# Nanobody substitutions at the surface of ApaG

The nanobody in this study covers a patch of beta strands and an adjoining loop on its target, the Co2+/Mg2+ efflux protein ApaG from Alteromonadaceae. The surface mixes small residues, which leave the backbone accessible, with aromatic and charged side chains. All structures here are computed, and every effect on binding is a prediction, not a measurement.

Target sequence: MQTTSDIVIEVNTQFIGQHTGDNVIRYAFTYHITMTNIGLEPLQLRNRYWLITDGNGDTQEVSGAGVVGEEPVIAPDESFEYRSGAVLDTPVGTMQGHYEFEFKDGTLFKAPINVFSLAVANALN

Starting nanobody: QVQLVESGGGLVQAGDSLTLSCAASGRTLLINIVGWFRQHPGKEREFVASITVIEDKTYYADSVKGRFTISRDDVKNMVYLQMNSLKPEDTAVYYCAAVEQERNPDDPDDFDYWGQGTQVTVSS

Predicted structure:
């Protein structure tokens, strides 16, 4: 069984606003994930892992079952989409990680998520 | 800074209904998940219900499914917990909580902002 490449992951991000508090500006982003099963068997999303890195190099790790409490089964040629958000202490940063999927027979594989940027427009130069 | 203020607690009889409210203020555009947790005397906080802000997906503890409903009003920055068919075992301090990142929706350790709590007492 080959365990990668059966899921295509597409990411779209959007800056949604900032807040200025005492001595701190916080930057909020949404990300929209689309997972498409291009394999021949149903796959169930079991776990996720995110590494979130801000413009200062400070990191946060997020891991857990499913995606925000859901462990969808994605049939061949179907997609699952969700939106979520992240907050950074800098106007630019990155996210990367992986999802873990399970075949019907219980075999697990990791689907990597290529690094993508979270950025306020004009902050990437 | 998100600030959360609960209201609506009180003393009721078994079988009654109550609605808890949580007013969110401050940096509310930064909230990703809002939830309700409760603490029985001498015990740790336990999950009750939560809702995601971006997609309005809801989650419930098994002990409250079918009896409790979480909802929110984006215009008023309010989150509600409708509690129906209350039982004496629902007696607890109820807390509103929030988090900005994609954390787990049912783990109190994953929530960063907490209200002061509101007492719900259900007599038999």
């Amino acid at each position: 069984m080959q365990t990668t490449s059966d899921i295509v992951i597409e990411v779209n991000t959007q800056f949604i606003g900032q807040h200025t508090g005492d001595n701190v500006i916080r930057y909020a982003f949404t990300y929209h994930i689309t997972m498409t099963n291009i394999g021949l068997e149903p796959l169930q999303l079991r776990n996720r892992y995110w590494l979130i890195t801000d413009g200062n190099g400070d990191t946060q790790e997020v891991s857990g079952a499913g995606v925000v409490g859901e462990e969808p089964v994605i049939a061949p040629d179907e997609s699952f989409e969700y939106r979520s958000g992240a907050v950074l202490d800098t106007p630019v940063g990155t996210m990367q990680g992986h999802y873990e999927f399970e075949f019907k027979d219980g075999t697990l594989f990791k689907a990597p998520i290529n690094v993508f940027s979270l950025a306020v427009a004009n902050a990437l130069n | 800074q998100v600030q959360l203020v609960e209201s609506g607690g009180g003393l009721v009889q078994a079988g009654d209904s109550l609605t808890l409210s949580c007013a969110a203020s401050g940096r509310t555009l930064l909230i990703n998940i809002v939830g309700w947790f409760r603490q029985h005397p001498g015990k740790e906080r336990e999950f009750v219900a939560s809702i995601t802000v971006i997609e309005d997906k809801t989650y419930y503890a098994d002990s409250v499914k079918g009896r409790f409903t979480i909802s929110r009003d984006d215009v008023k920055n309010m989150v509600y917990l409708q509690m129906n068919s209350l039982k004496p075992e629902d007696t607890a301090v109820y807390y509103c909580a929030a988090v900005e990142q994609e954390r787990n929706p049912d783990d109190p350790d994953d929530f960063d902002y907490w209200g002061q709590g509101t007492q719900v007492t259900v007599s038999s």

Numbering runs sequentially along each chain and follows no antibody scheme. Of the binder's three recognition loops, CDR1 lies near target His19, Arg26 and Ala28, CDR2 spans target Glu70 and Arg83, and CDR3 reaches target Tyr31, Arg48 and Trp50. Each variant is made from, and compared with, the parent sequence, meaning the best design so far.

Variant 1. Applied to the starting binder, p.Ile33Ala yields a looser predicted binder. Ile33 in CDR1 only grazes target Val68, and alanine makes no steady target contact. Binder Glu55 also loses touch with target Tyr82, and binder Glu102 with target Val68, so the larger side chain may support the loops around it.

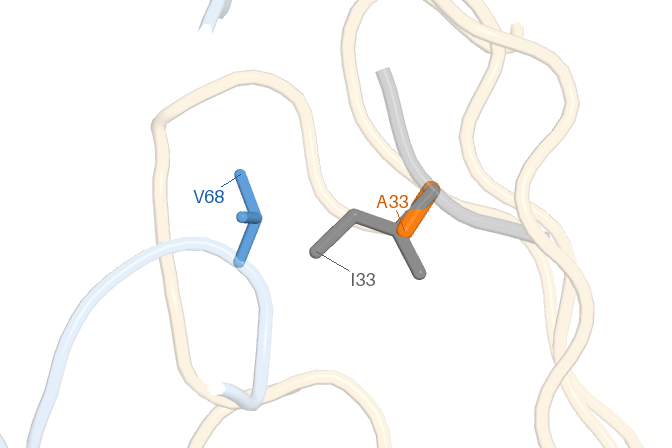
The p.Ile33Ala site, with the old side chain gray, the new one orange and target Val68 blue. Here and below, any dashes link polar atoms that lie close in one sampled model; some don't hold up in repeat predictions, and the text doesn't count them.

Variant 2. Provided p.Ile54Thr/p.Tyr113Leu is present, the binder's hold is expected to loosen greatly. In the parent sequence, CDR2 Ile54 rests against target Thr30, Arg83 and Ser84, while CDR3 Tyr113 brushes target Arg26. The variant cannot be placed reliably on the target, so its contacts are unknown, and neither substitution can be blamed alone.

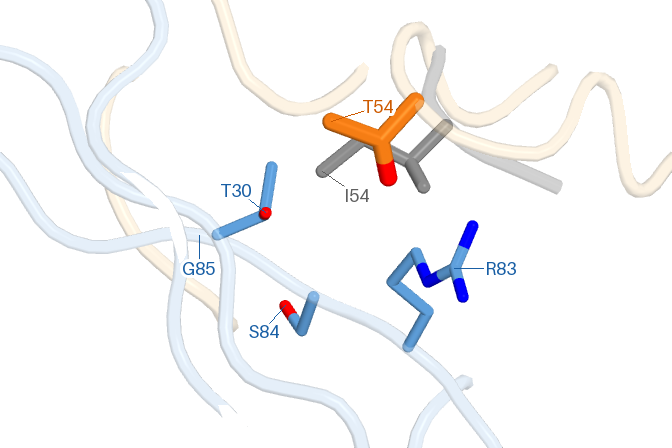
The p.Ile54Thr substitution beside target Thr30, Arg83, Ser84 and Gly85.

Variant 3. The p.Arg27Gln/p.Leu30Phe variant is a stronger predicted binder and becomes the parent sequence. In CDR1, Arg27 puts a positive charge near target Arg26, whereas neutral glutamine hydrogen-bonds to that residue and still touches target His19. Binder Phe30 keeps leucine's contacts with target Ala28 and Val87 and extends to His19, Arg26 and Tyr27. Relief of repulsion and broader packing may both contribute, although binder Glu102 loses contact with target Val68.

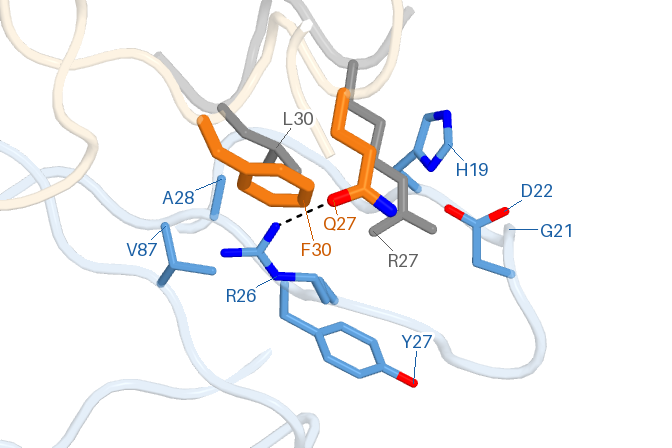
The p.Arg27Gln/p.Leu30Phe substitutions among target residues including His19, Arg26, Tyr27, Ala28 and Val87.

Variant 4. Once p.Ile54Phe is in the sequence, modelled affinity is essentially unchanged, and Ile54 stays. The ring preserves this CDR2 position's contacts with target Thr30, Arg83 and Ser84 and adds target Ile16 and Gly85. Binder Asn104 also gains a hydrogen bond to target Arg48. The site appears to have room for a larger hydrophobic group without rewarding it.

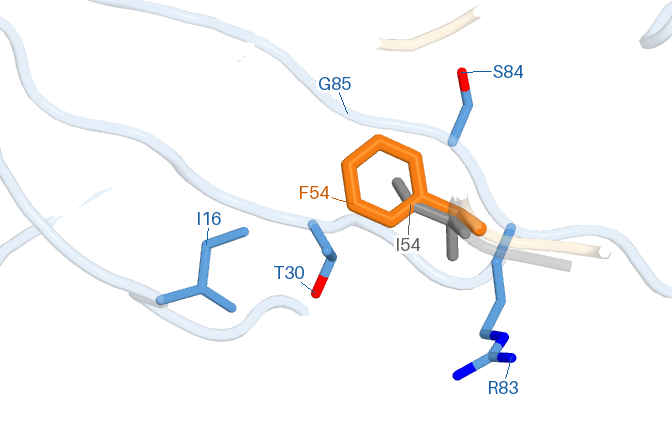
The p.Ile54Phe substitution with target Ile16, Thr30, Arg83, Ser84 and Gly85.

Variant 5. Binding is computed for p.Glu55Asp, which neither helps nor hurts appreciably and is not kept. Glu55 in CDR2 lies against target Tyr82 and Arg83 and hydrogen-bonds to the latter's backbone. The shorter aspartate trades that bond and the tyrosine contact for a salt bridge with target Arg83, plausibly an even exchange. The bond from binder Asn104 to target Arg48 appears here too.

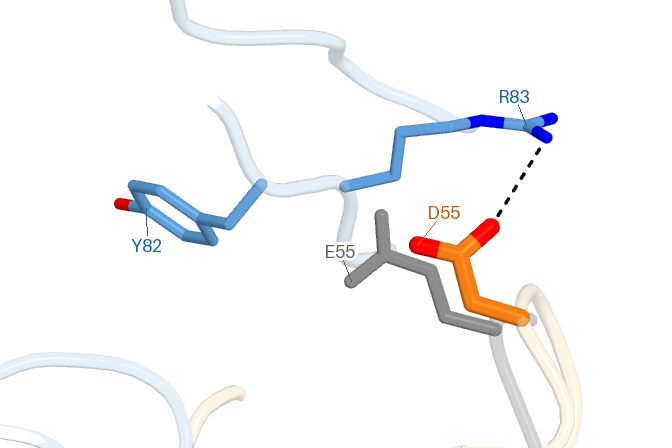
The p.Glu55Asp substitution next to target Tyr82 and Arg83.

Variant 6. Here is what p.Lys57Arg does to this binder: it raises predicted affinity, and it is carried forward. Both side chains form a salt bridge from CDR2 to target Glu70, but arginine also leans on target Val68 and hydrogen-bonds to the backbone of target Glu81. Its broad guanidinium group probably helps by engaging several partners at once. Binder Asn104 again bonds to target Arg48, though that bond also accompanies the two preceding neutral results.

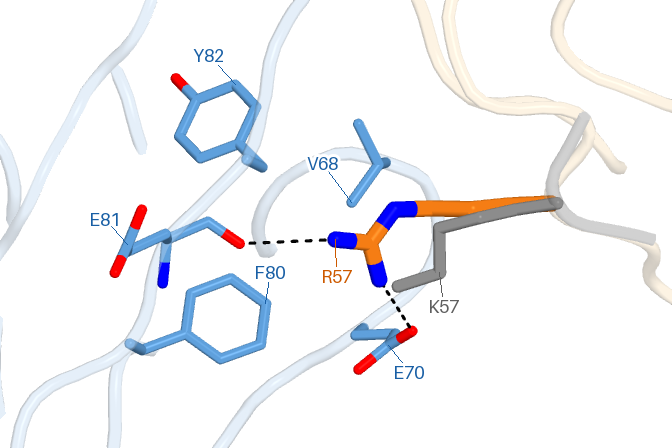
The p.Lys57Arg substitution with target Val68, Glu70, Phe80, Glu81 and Tyr82.

Variant 7. Introducing p.Tyr59Ser yields a tighter predicted binder and a new parent sequence. Tyr59 in CDR2 covers target loop residues Val68 and Gly69 and hydrogen-bonds to the Val68 backbone, while serine hardly reaches them. Elsewhere, binder Thr52 now meets target Val68, binder Arg57 meets target Tyr82, and the backbone of binder Arg103 bonds to target Arg48. One inference is that the rigid ring keeps its neighbours from settling.

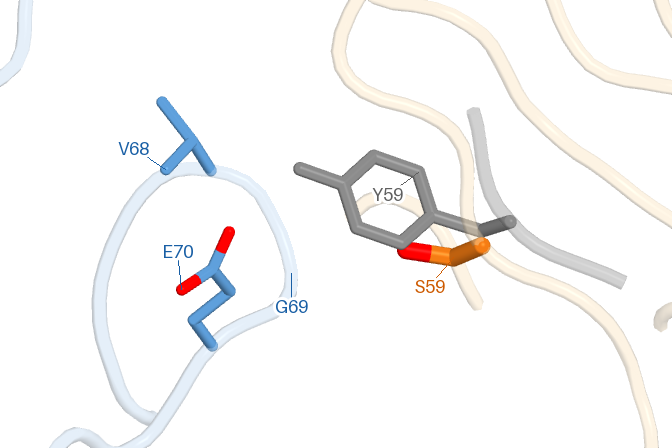
The p.Tyr59Ser substitution beside target Val68, Gly69 and Glu70.

Variant 8. With p.Glu100Pro present, the binder's hold is predicted to loosen, so Glu100 stays. This CDR3 glutamate forms a salt bridge with target Arg26, whereas proline touches target Val87. Other CDR3 contacts appear and those of CDR1 rearrange, but they apparently cannot offset the missing charge pair or proline's restriction of the backbone.

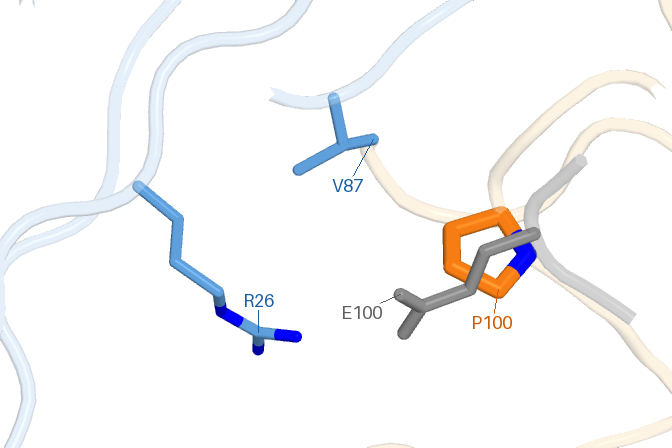
The p.Glu100Pro substitution with target Arg26 and Val87.

Variant 9. The p.Arg57Ser variant is modelled as a far weaker binder than the parent sequence. Serine still touches target Val68 from CDR2 but gives up the links to target Glu70, Glu81 and Tyr82. Binder Glu102 also parts from target Tyr82. Taken with the lysine comparison, this suggests that the position needs reach and positive charge, best supplied by arginine.

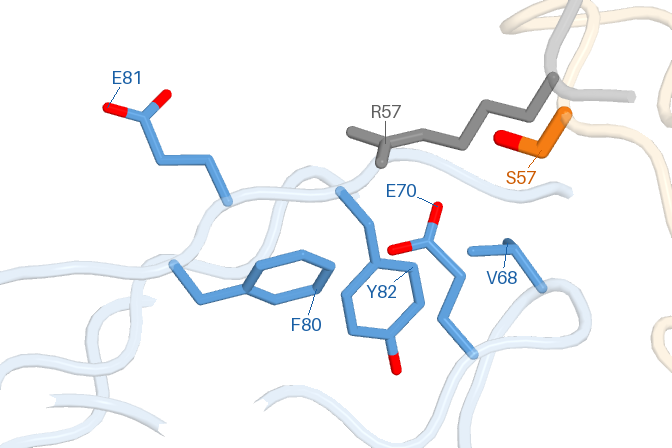
The p.Arg57Ser substitution with target Val68, Glu70, Phe80, Glu81 and Tyr82.

Variant 10. Once p.Leu29His/p.Ser59Tyr is in the sequence, computed affinity is much lower. CDR1 Leu29 lies across target Gly17, Gln18 and Ala28, while histidine touches target His19 instead. Binder Tyr59 recovers its old loop contacts, and those that binder Thr52 and Arg57 gain in variant 7 disappear. That earlier comparison makes tyrosine a likely contributor, but the share due to histidine is unknown.

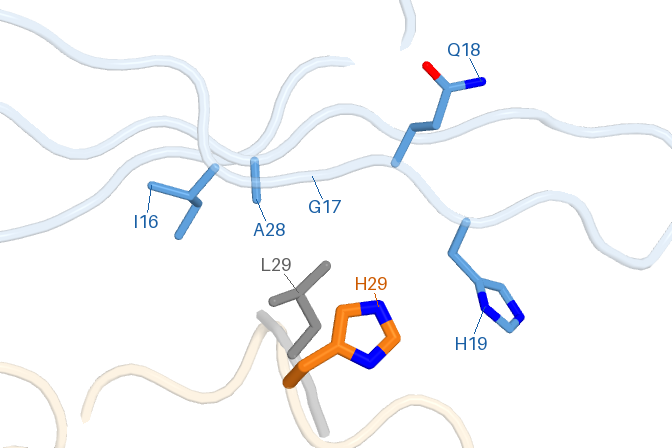
The p.Leu29His substitution near target Ile16, Gly17, Gln18, His19 and Ala28.

Variant 11. Binding is evaluated for p.Arg103Tyr, which is predicted to hurt it. This CDR3 position keeps its backbone hydrogen bond to target Arg48, and tyrosine adds a bond to target Gln60 and contact with target Val62. However, neighbouring binder Glu102 loses its hold on target Tyr82 and Ser84. The new interactions may come at the expense of more valuable ones.

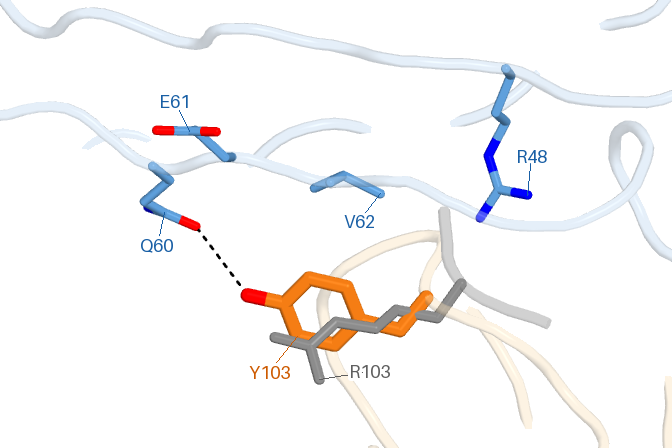
The p.Arg103Tyr substitution with target Arg48, Gln60, Glu61 and Val62.

Variant 12. As for p.Ser59Arg, it raises predicted affinity and enters the parent sequence. Where serine only skims the target loop, arginine reaches from CDR2 to rest on target Gly69 and hydrogen-bond to its backbone. Binder Pro105 gains contact with target Val68 as binder Thr52 loses it, and binder Arg103 loses its bond to target Arg48. Size alone therefore seems not to be tyrosine's drawback, and a flexible hydrogen-bond donor may simply fit better than a ring.

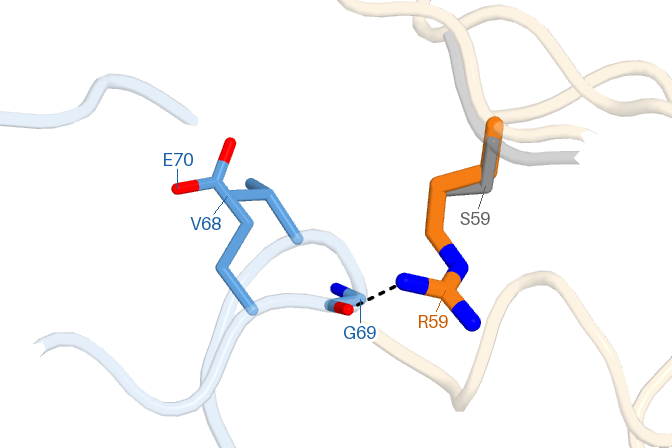
The p.Ser59Arg substitution beside target Val68, Gly69 and Glu70.

Variant 13. Provided p.Gln27Arg is present, the binder's hold is expected to loosen. This CDR1 reversion keeps contact with target His19 but replaces the hydrogen bond to target Arg26 with a close approach of like charges. It isolates one half of variant 3 and supports a benefit from glutamine, while leaving the separate effect of binder Phe30 untested.

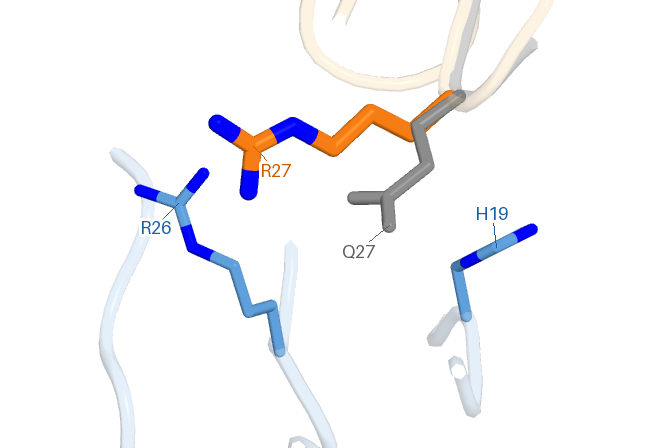
The p.Gln27Arg substitution next to target His19 and Arg26.

Variant 14. The p.Asn32Asp/p.Pro105Leu variant is a much weaker predicted binder than the parent sequence. In CDR1, aspartate keeps the hydrogen bond to target Ser84 but loses the one to the backbone of target Gly85, perhaps because it lacks asparagine's amide donor. In CDR3, leucine touches target Val68 and Gly69 as proline does, though it may leave the loop less rigid. Binder Arg57, Arg59 and Gln101 also lose contacts, and the cost cannot be assigned to either substitution.

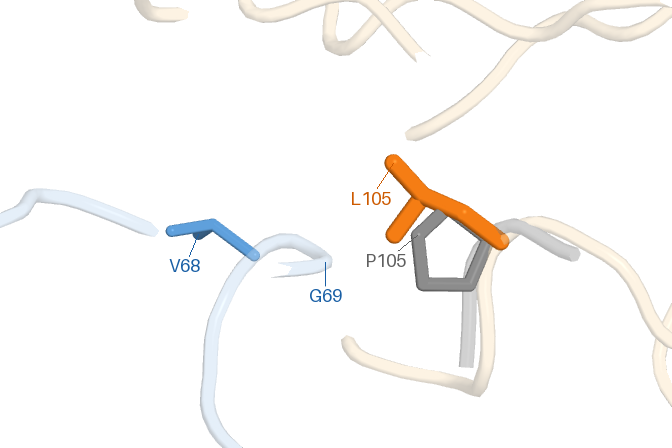
The p.Pro105Leu substitution with target Val68 and Gly69.

Variant 15. Once p.Glu102Met is in the sequence, predicted affinity is far lower. Glu102 in CDR3 hydrogen-bonds to target Tyr31, Trp50 and Tyr82 and forms a salt bridge with target Arg48. Uncharged methionine cannot reproduce this network and lies against target Gly85, Ala86 and Val87 instead. The binder shifts on the target and its Asn32 loses its hydrogen bonds, which suggests that the glutamate anchors the whole arrangement.

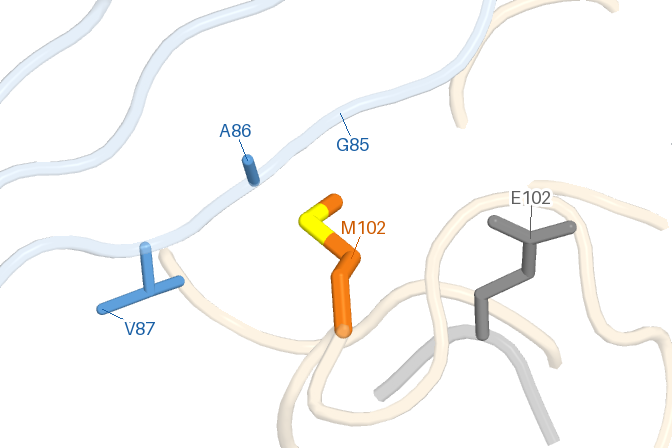
The p.Glu102Met substitution near target Gly85, Ala86 and Val87, with the old binder superimposed on the new pose.

The best design overall is variant 12, which carries p.Arg27Gln/p.Leu30Phe/p.Lys57Arg/p.Tyr59Arg relative to the start. It is predicted to bind far better than the starting nanobody, and its interface is modelled with confidence.

Final sequence: QVQLVESGGGLVQAGDSLTLSCAASGQTLFINIVGWFRQHPGKEREFVASITVIEDRTRYADSVKGRFTISRDDVKNMVYLQMNSLKPEDTAVYYCAAVEQERNPDDPDDFDYWGQGTQVTVSS

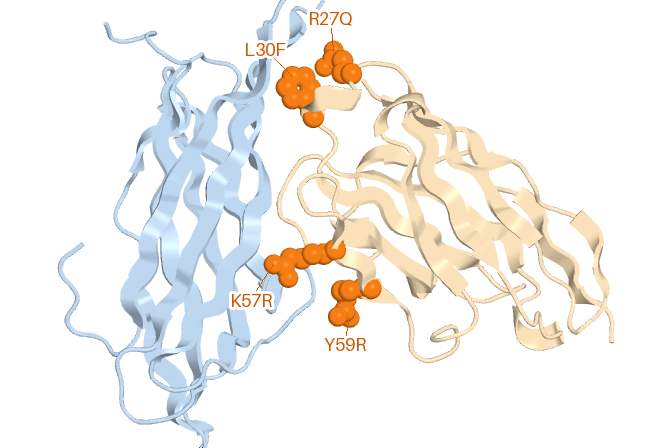
The whole final complex, with the target pale blue, the binder pale orange and side chains that differ from the start as orange spheres.

Against this target, the predictions favor a binder built on well-matched polar groups. In CDR3, they favor glutamate at position 102 for the site around target Arg48, and at position 100 opposite target Arg26. In CDR2, they favor arginine at 57 for target Glu70 and at 59 for the target loop backbone, while 54 accepts isoleucine or phenylalanine and 55 accepts either acidic residue. In CDR1, they favor neutral glutamine at 27 and isoleucine over alanine at 33. Binder Leu29, Phe30, Asn32 and Pro105 are reasonable to retain, although their evidence comes only from paired substitutions.

The predictions disfavor a positive charge at binder position 27, tyrosine at 59, a short uncharged residue at 57, and loss of the acids at 100 or 102. They also caution against adding contacts, as tyrosine does at 103, when the network around binder Glu102 is disturbed in the process.